# Side-chain replacements in a nanobody against a Stappiaceae helix-turn-helix protein

The target was an HTH psq-type domain-containing protein from Stappiaceae, possibly just one domain of the full protein. Its site was largely helical, with hydrophobic side chains lying among charged ones.

Target sequence: MSPPSAPFAPPAHIAPYVEVLGEALAIRFFLAFGGSELYLPRRPDRSMVVELTGPDKAAMLAEHLGPGIVRVPIPKPWLAAVLEREGKSKAAIARLLHVDQTTVRRWAARARDRTQLSLFDT

The binder was a 119-residue nanobody (VHH), starting from this sequence: EVQLVESGGGVVQPGGSLRLSCAASGFTIIDYLMSWVRQAPGKGPEWVSSILGDEGITLYADSVKGRFTISRDNSKNTLYLQMNSLRPEDTALYYCAKEELGGGPMEYSSQGTLVTVSS

Numbering runs sequentially along each chain and follows no antibody scheme. All structures and outcomes here were computed, and none was checked by experiment.

In the starting model, the binder's Leu33, Trp47, Ser50, Leu59 and Glu99 gathered around target Arg28. Binder Leu52, Glu55 and Ile57 met the target's stretch from Lys88 to Leu96, and binder Lys65 paired with target Glu86. Each design was made from, and compared with, the best one so far, called the reference.

## Glu55Phe/Ile57Val

With Glu55Phe/Ile57Val made, recognition of the target was predicted to deteriorate. In the reference's CDR2, Glu55 formed a salt bridge with target Arg95 and lay against Ala92, while binder Ile57 rested on target Lys88, Ala92 and Leu96. The variant could not be placed reliably. Phenylalanine may have been too bulky or valine too short, but the pair did not separate these possibilities.

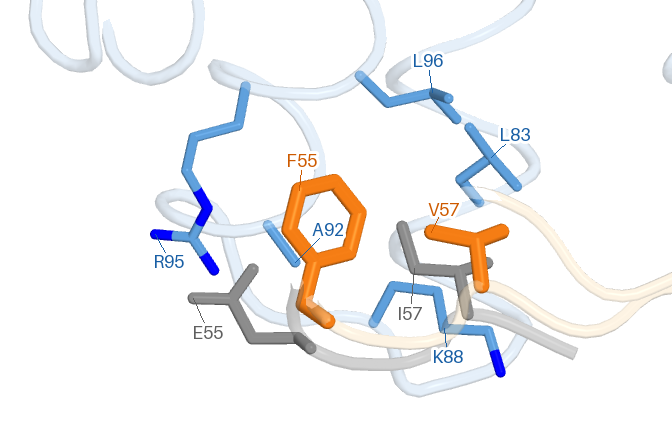
Glu55Phe/Ile57Val near target Lys88, Ala92, Arg95 and Leu96, with old side chains in gray, new ones in orange and target residues in blue. Each close-up shows one of several predicted models, with close polar atoms joined by dashes; some don't hold up in repeat predictions, and the text doesn't count them.

## Glu99Arg/Gly103Glu

Glu99Arg/Gly103Glu was expected to weaken binding. Glu99, at the start of the binder's CDR3, had formed a salt bridge with target Arg28, whereas binder Gly103 only grazed target Leu31 and Ala32. No dependable pose emerged. Facing one arginine with another plausibly turned attraction into repulsion, although the new glutamate may also have contributed.

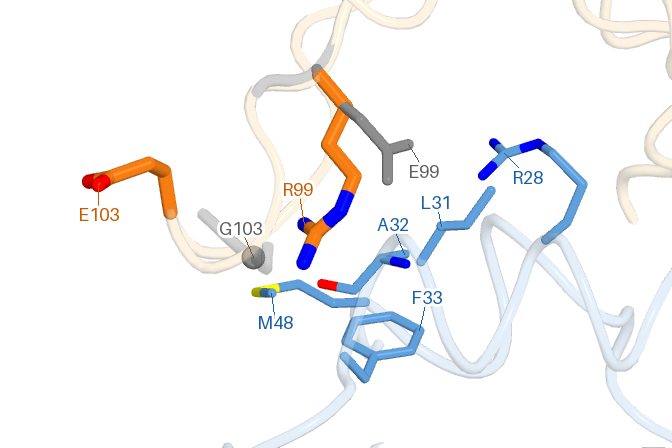
Glu99Arg/Gly103Glu laid onto the reference pose, with target Arg28, Leu31 and Ala32.

## Glu99Ile

Here is what Glu99Ile did to this binder: it lowered predicted affinity. This time the partner of target Arg28 was removed without adding a positive charge or a second replacement, and the binding geometry still became uncertain. That suggested the salt bridge itself mattered, and that a hydrocarbon side chain could not stand in for it.

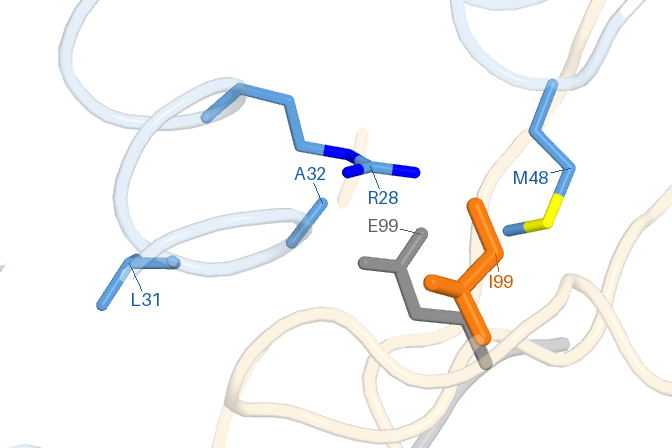
Glu99Ile with target Arg28, Leu31, Ala32 and Met48.

## Tyr108Asp

The modelled interaction between the target and the Tyr108Asp variant suffered. Tyr108, at the end of the binder's CDR3, had made only glancing contact with target Glu51, and the variant had no trustworthy placement. So little contact hardly explained the loss, but a carboxylate near Glu51 could have been repelled, or the loop could have missed the support of a ring.

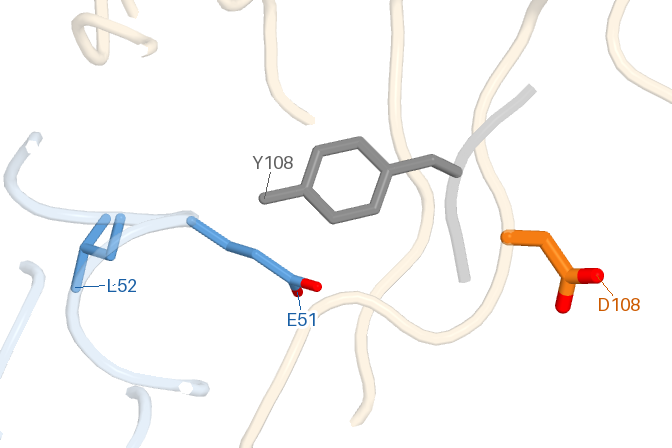
Tyr108Asp with target Glu51 and Leu52.

## Leu59Gln/Tyr108Arg

When Leu59Gln/Tyr108Arg was applied, predicted binding went down sharply. Binder Leu59, on the strand following CDR2, had packed against target Ile27 and Arg28, while Tyr108 sat at the margin by target Glu51. Neither new side chain could be located with confidence. Polar glutamine probably suited the leucine's surroundings poorly, though its effect could not be separated from the arginine's.

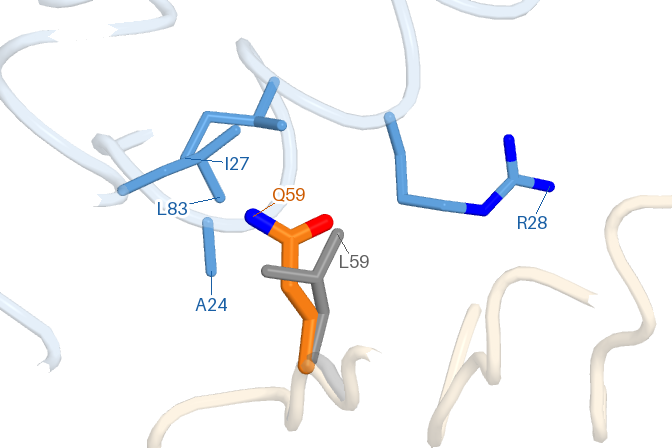
Leu59Gln laid onto the reference pose, with target Ala24, Ile27, Arg28 and Leu83.

## Ile57Asp

Once Ile57Asp was made, computed recognition of the target deteriorated severely. The isoleucine had covered target Ala92 and Leu96 as well as Lys88, and without it no convincing complex formed. Burying a carboxylate against nonpolar side chains costs hydration, and the nearby lysine apparently could not compensate.

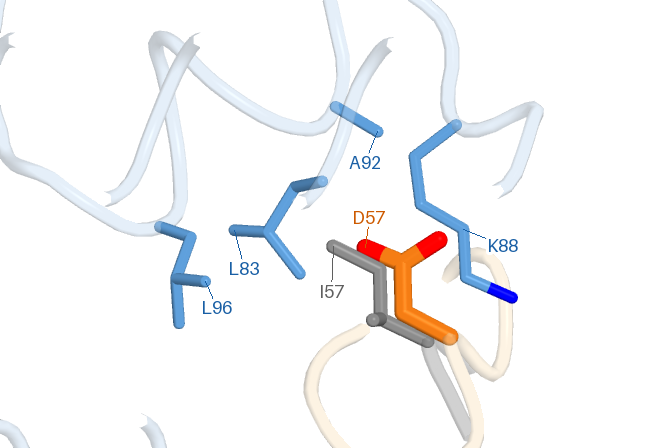
Ile57Asp superimposed on the reference pose, with target Leu83, Lys88, Ala92 and Leu96.

## Leu101Met/Tyr108His

Leu101Met/Tyr108His was expected to improve binding. In CDR3, Leu101 had made no consistent target contact, but Met101 settled against target Leu31. His108 gave up the tyrosine's faint contact with target Glu51, and binder Met106 gained packing against target Leu52.

The longer, unbranched methionine may have reached a hydrophobic surface that leucine could not, or the histidine may have let the loop sit differently. Neither was tested alone. Both were carried forward in the new reference.

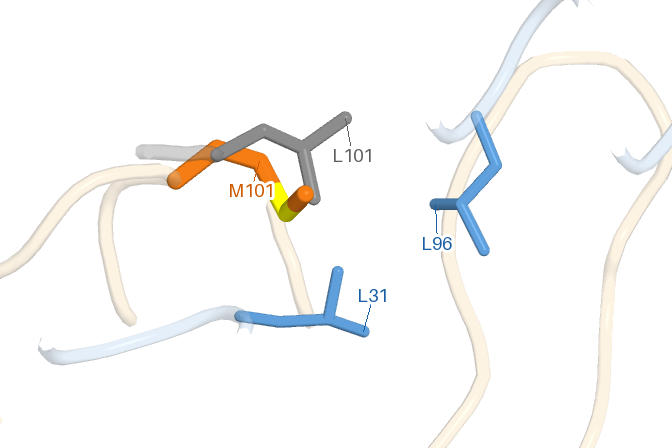
Leu101Met with target Leu31 and Leu96.

## Ser35Glu/Leu52Trp

The effect of Ser35Glu/Leu52Trp was to lower predicted affinity greatly. Binder Ser35, just past CDR1, had brushed target Arg28, and binder Leu52 had leaned on target Leu96. The variant's pose was unresolved. Although glutamate can pair with arginine, this one may have crowded an area already served by binder Glu99, and the indole may equally have been too large for the leucine's place.

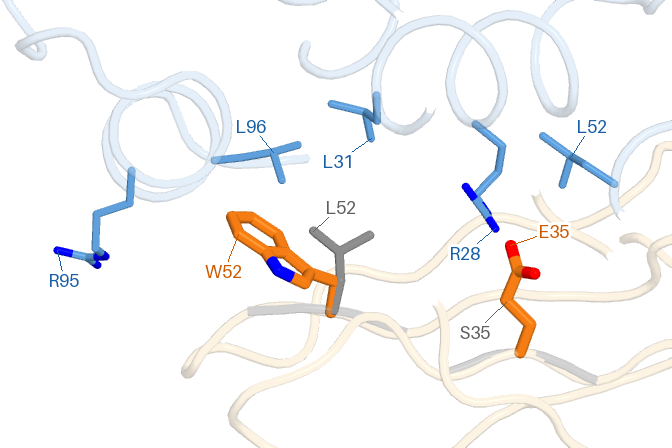
Ser35Glu/Leu52Trp laid onto the reference pose, with target Arg28, Leu31, Arg95 and Leu96.

## Gly104Ser/Met106Leu

The computed interaction between the target and the Gly104Ser/Met106Leu variant suffered badly. Binder Gly104 had lightly touched target Met48. Binder Met106 had packed against target Glu51 and Leu52, with a backbone hydrogen bond to Glu51. With no reliable model of the new contacts, the cause remained open: serine could have restricted the CDR3 turn, or branched leucine could have fitted less well than methionine.

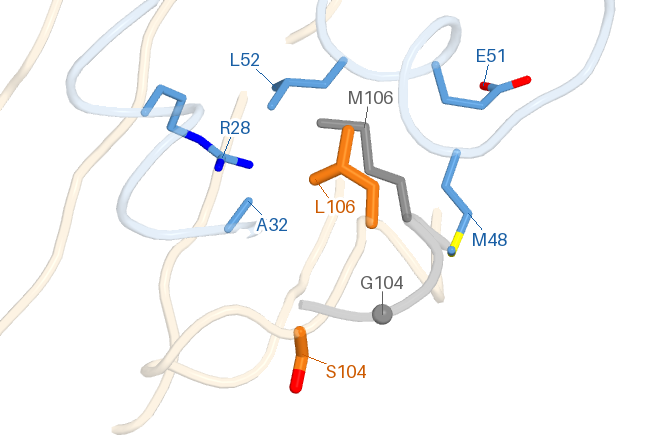
Gly104Ser/Met106Leu with target Met48, Glu51 and Leu52.

## Ser50Trp/Ile57Met

With Ser50Trp/Ile57Met applied, predicted binding fell steeply. Binder Ser50 had hydrogen-bonded to target Arg28, and Ile57 had fitted against target Lys88, Ala92 and Leu96. The variant found no well-defined position. Tryptophan removed the hydroxyl and probably overfilled the space around the arginine, though methionine may have done harm too.

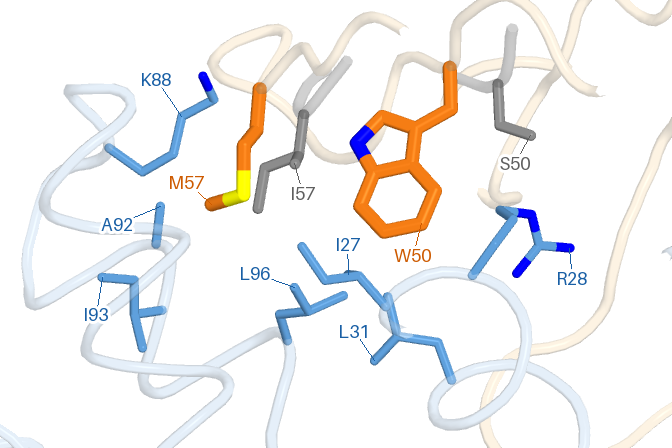
Ser50Trp/Ile57Met with target Arg28, Lys88, Ala92 and Leu96.

## Leu33Glu

After Leu33Glu was made, recognition of the target was predicted to deteriorate markedly. This CDR1 leucine had lain against target Arg28, and the glutamate variant gave no credible pose despite its complementary charge. The position seemed to need nonpolar packing, perhaps because binder Glu99 already supplied the countercharge.

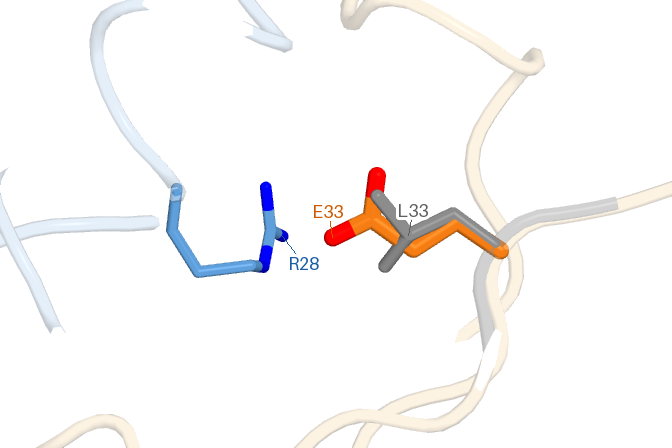
Leu33Glu superimposed on the reference pose, with target Arg28.

## Met106Ile

Met106Ile was expected to weaken binding. Met106 had provided a backbone hydrogen bond to target Glu51 and packing against target Glu51 and Leu52, whereas isoleucine merely skimmed target Met48 and Glu51. Hydrophobicity alone was apparently insufficient. A shorter side chain, branched next to the backbone, probably lost reach and shifted the main chain.

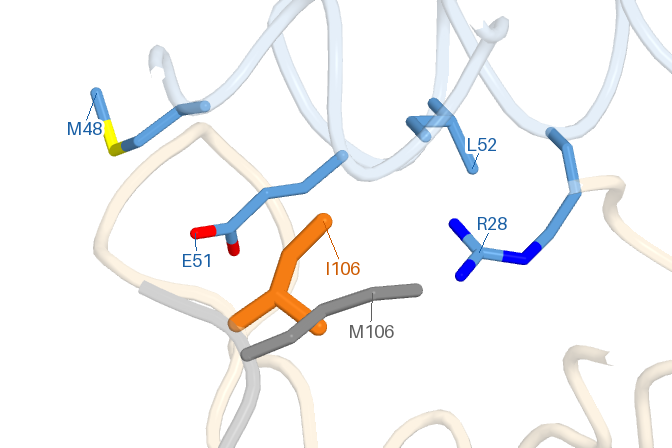
Met106Ile with target Met48, Glu51 and Leu52.

## Gly102Tyr/Gly104Asp

Here is what Gly102Tyr/Gly104Asp did: it reduced modelled affinity. Binder Gly102 had shared a main-chain hydrogen bond with target Leu31, and the tyrosine instead rested on target Gly34. Asp104 packed against target Met48, which the glycine had scarcely reached. The added packing may not have repaid the lost hydrogen bond or the backbone freedom of the glycines, but neither replacement could be singled out.

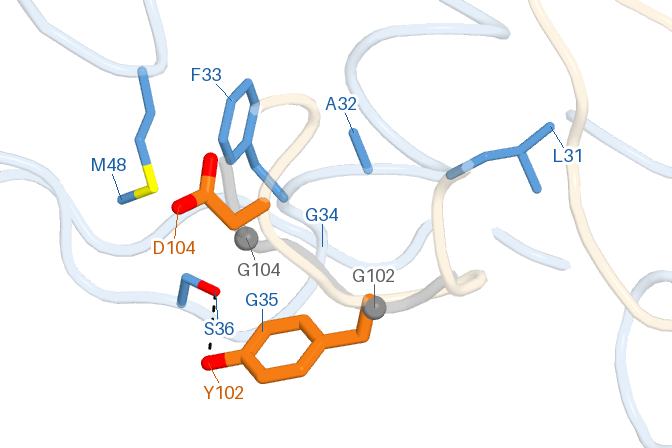
Gly102Tyr/Gly104Asp with target Leu31, Gly34 and Met48.

## Thr58Glu/Met106Trp

The predicted interaction between the target and the Thr58Glu/Met106Trp variant suffered. Binder Thr58 had hydrogen-bonded to target Lys88, partly through backbone, while glutamate hardly engaged that lysine. Trp106 kept contact with target Leu52 but lost both the packing and the hydrogen bond at Glu51. Either loss could have accounted for the result.

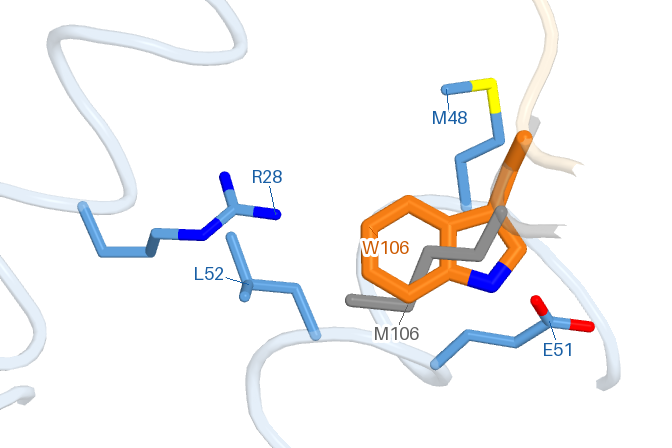
Met106Trp with target Met48, Glu51 and Leu52.

## Glu99Phe

When Glu99Phe was applied, computed binding dropped a long way. The carboxylate that paired with target Arg28 was gone, and the complex could not be modelled with assurance. An aromatic ring can stack on arginine, but here phenylalanine, like isoleucine and arginine before it, appeared to be no substitute for the salt bridge.

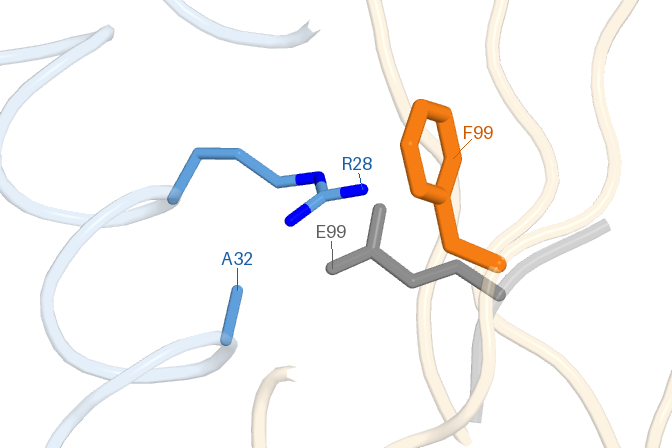
Glu99Phe with target Arg28 and Ala32.

## Leu59Trp

With Leu59Trp made, modelled recognition of the target deteriorated greatly. Leucine had nestled against target Ile27 and Arg28, and no secure arrangement was found for tryptophan. Together with the earlier glutamine-containing design, this suggested a position suited to a nonpolar side chain of moderate size.

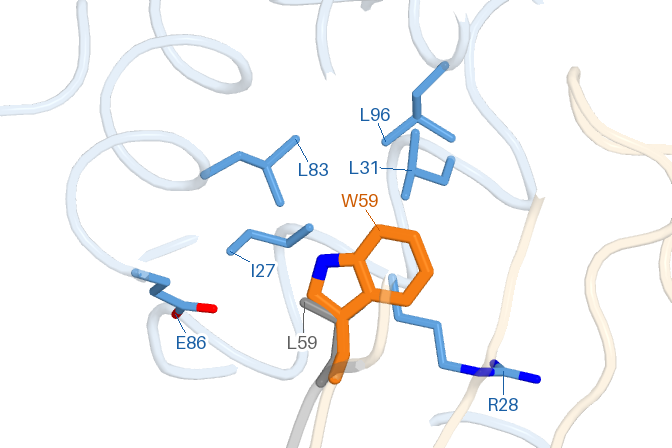
Leu59Trp with target Ile27, Arg28, Leu31 and Leu83.

## Glu55Trp/Gly102Ile

Glu55Trp/Gly102Ile was expected to weaken binding severely. In this reference, Glu55 lay against target Ala92 and Arg95 and formed a salt bridge with the latter, while binder Gly102 made its backbone bond to target Leu31. The new contacts could not be established. Isoleucine may have distorted the glycine-rich turn, and tryptophan may have crowded the target helix.

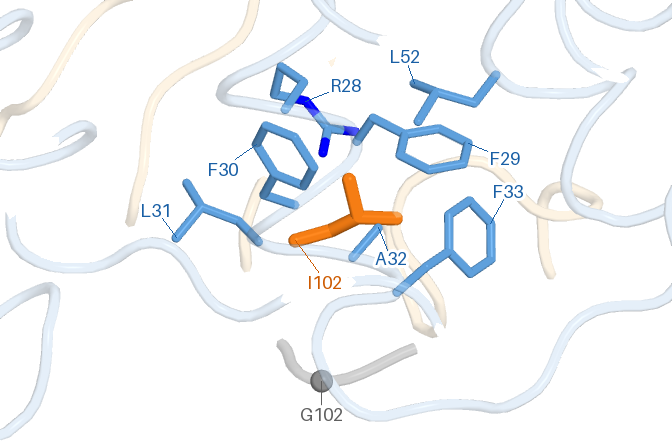
Gly102Ile laid onto the reference pose, with target Arg28, Leu31, Ala32 and Phe33.

## Glu55Ser

The effect of Glu55Ser was to raise predicted affinity greatly. The glutamate's salt bridge to target Arg95 and its packing against Ala92 and Arg95 gave way to a backbone hydrogen bond to Arg95 and contact with target Leu96. Binder Ile57 also gained packing against target Leu83 and Ile93.

A smaller residue probably let CDR2 seat more closely on the helix, which seemed to be worth more than the salt bridge. That reading also fitted the paired designs with phenylalanine or tryptophan here. Glu55Ser was kept.

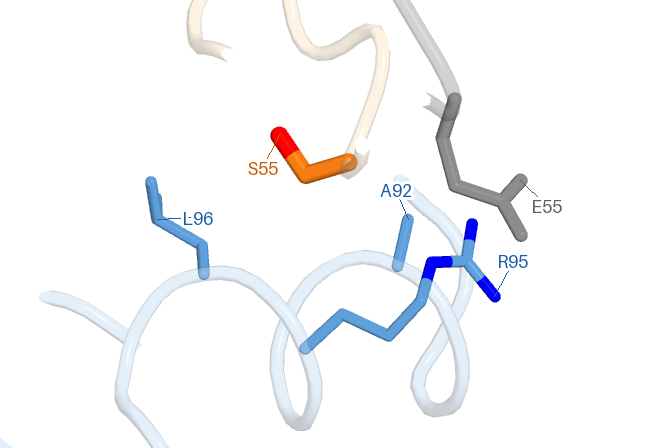
Glu55Ser with target Ala92, Arg95 and Leu96.

## Glu55Ser/Leu101Met/Tyr108His and what the target wanted

The best design overall carried Glu55Ser/Leu101Met/Tyr108His. It ranked far above the start in the predictions, and its interface was modelled with moderate confidence.

Final sequence: EVQLVESGGGVVQPGGSLRLSCAASGFTIIDYLMSWVRQAPGKGPEWVSSILGDSGITLYADSVKGRFTISRDNSKNTLYLQMNSLRPEDTALYYCAKEEMGGGPMEHSSQGTLVTVSS

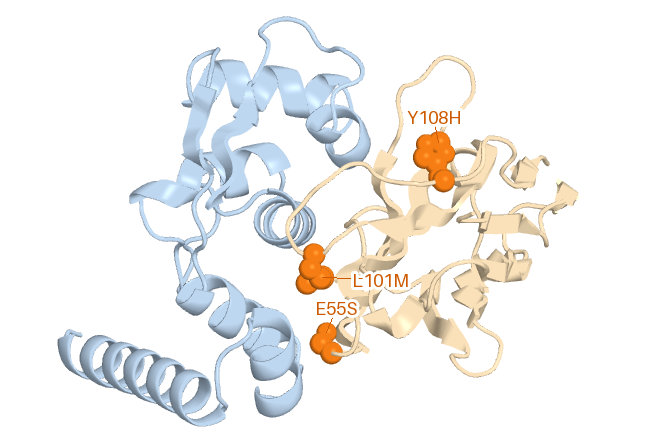
The whole final complex, with the target in pale blue, the binder in pale orange and the Glu55Ser/Leu101Met/Tyr108His side chains as orange spheres.

The predictions favored a close-fitting surround for target Arg28: an acid at binder position 99, a small hydrogen-bonding serine at 50, and leucines at 33 and 59. Binder Trp47 also packed there and against target Ala24, Leu25 and Leu52, and binder Lys65 paired with target Glu86, though neither was varied.

Around target Leu96, they favored a small residue at binder position 55, with leucine at 52 and isoleucine at 57 covering the hydrophobic surface. In CDR3, they favored keeping the glycines and a flexible Met106 against target Glu51 and Leu52, beside binder Pro105 on target Met48. Met101 and His108 were favored as a pair, although neither was among the final model's main contacts.

The changes to avoid, by these predictions, were removing the acid at binder position 99, putting acids in place of the packing residues at 33 and 57 or the ring at 108, and introducing large aromatics where smaller side chains already fitted. An opposite charge nearby on the target was not, by itself, a good reason to add a charged residue.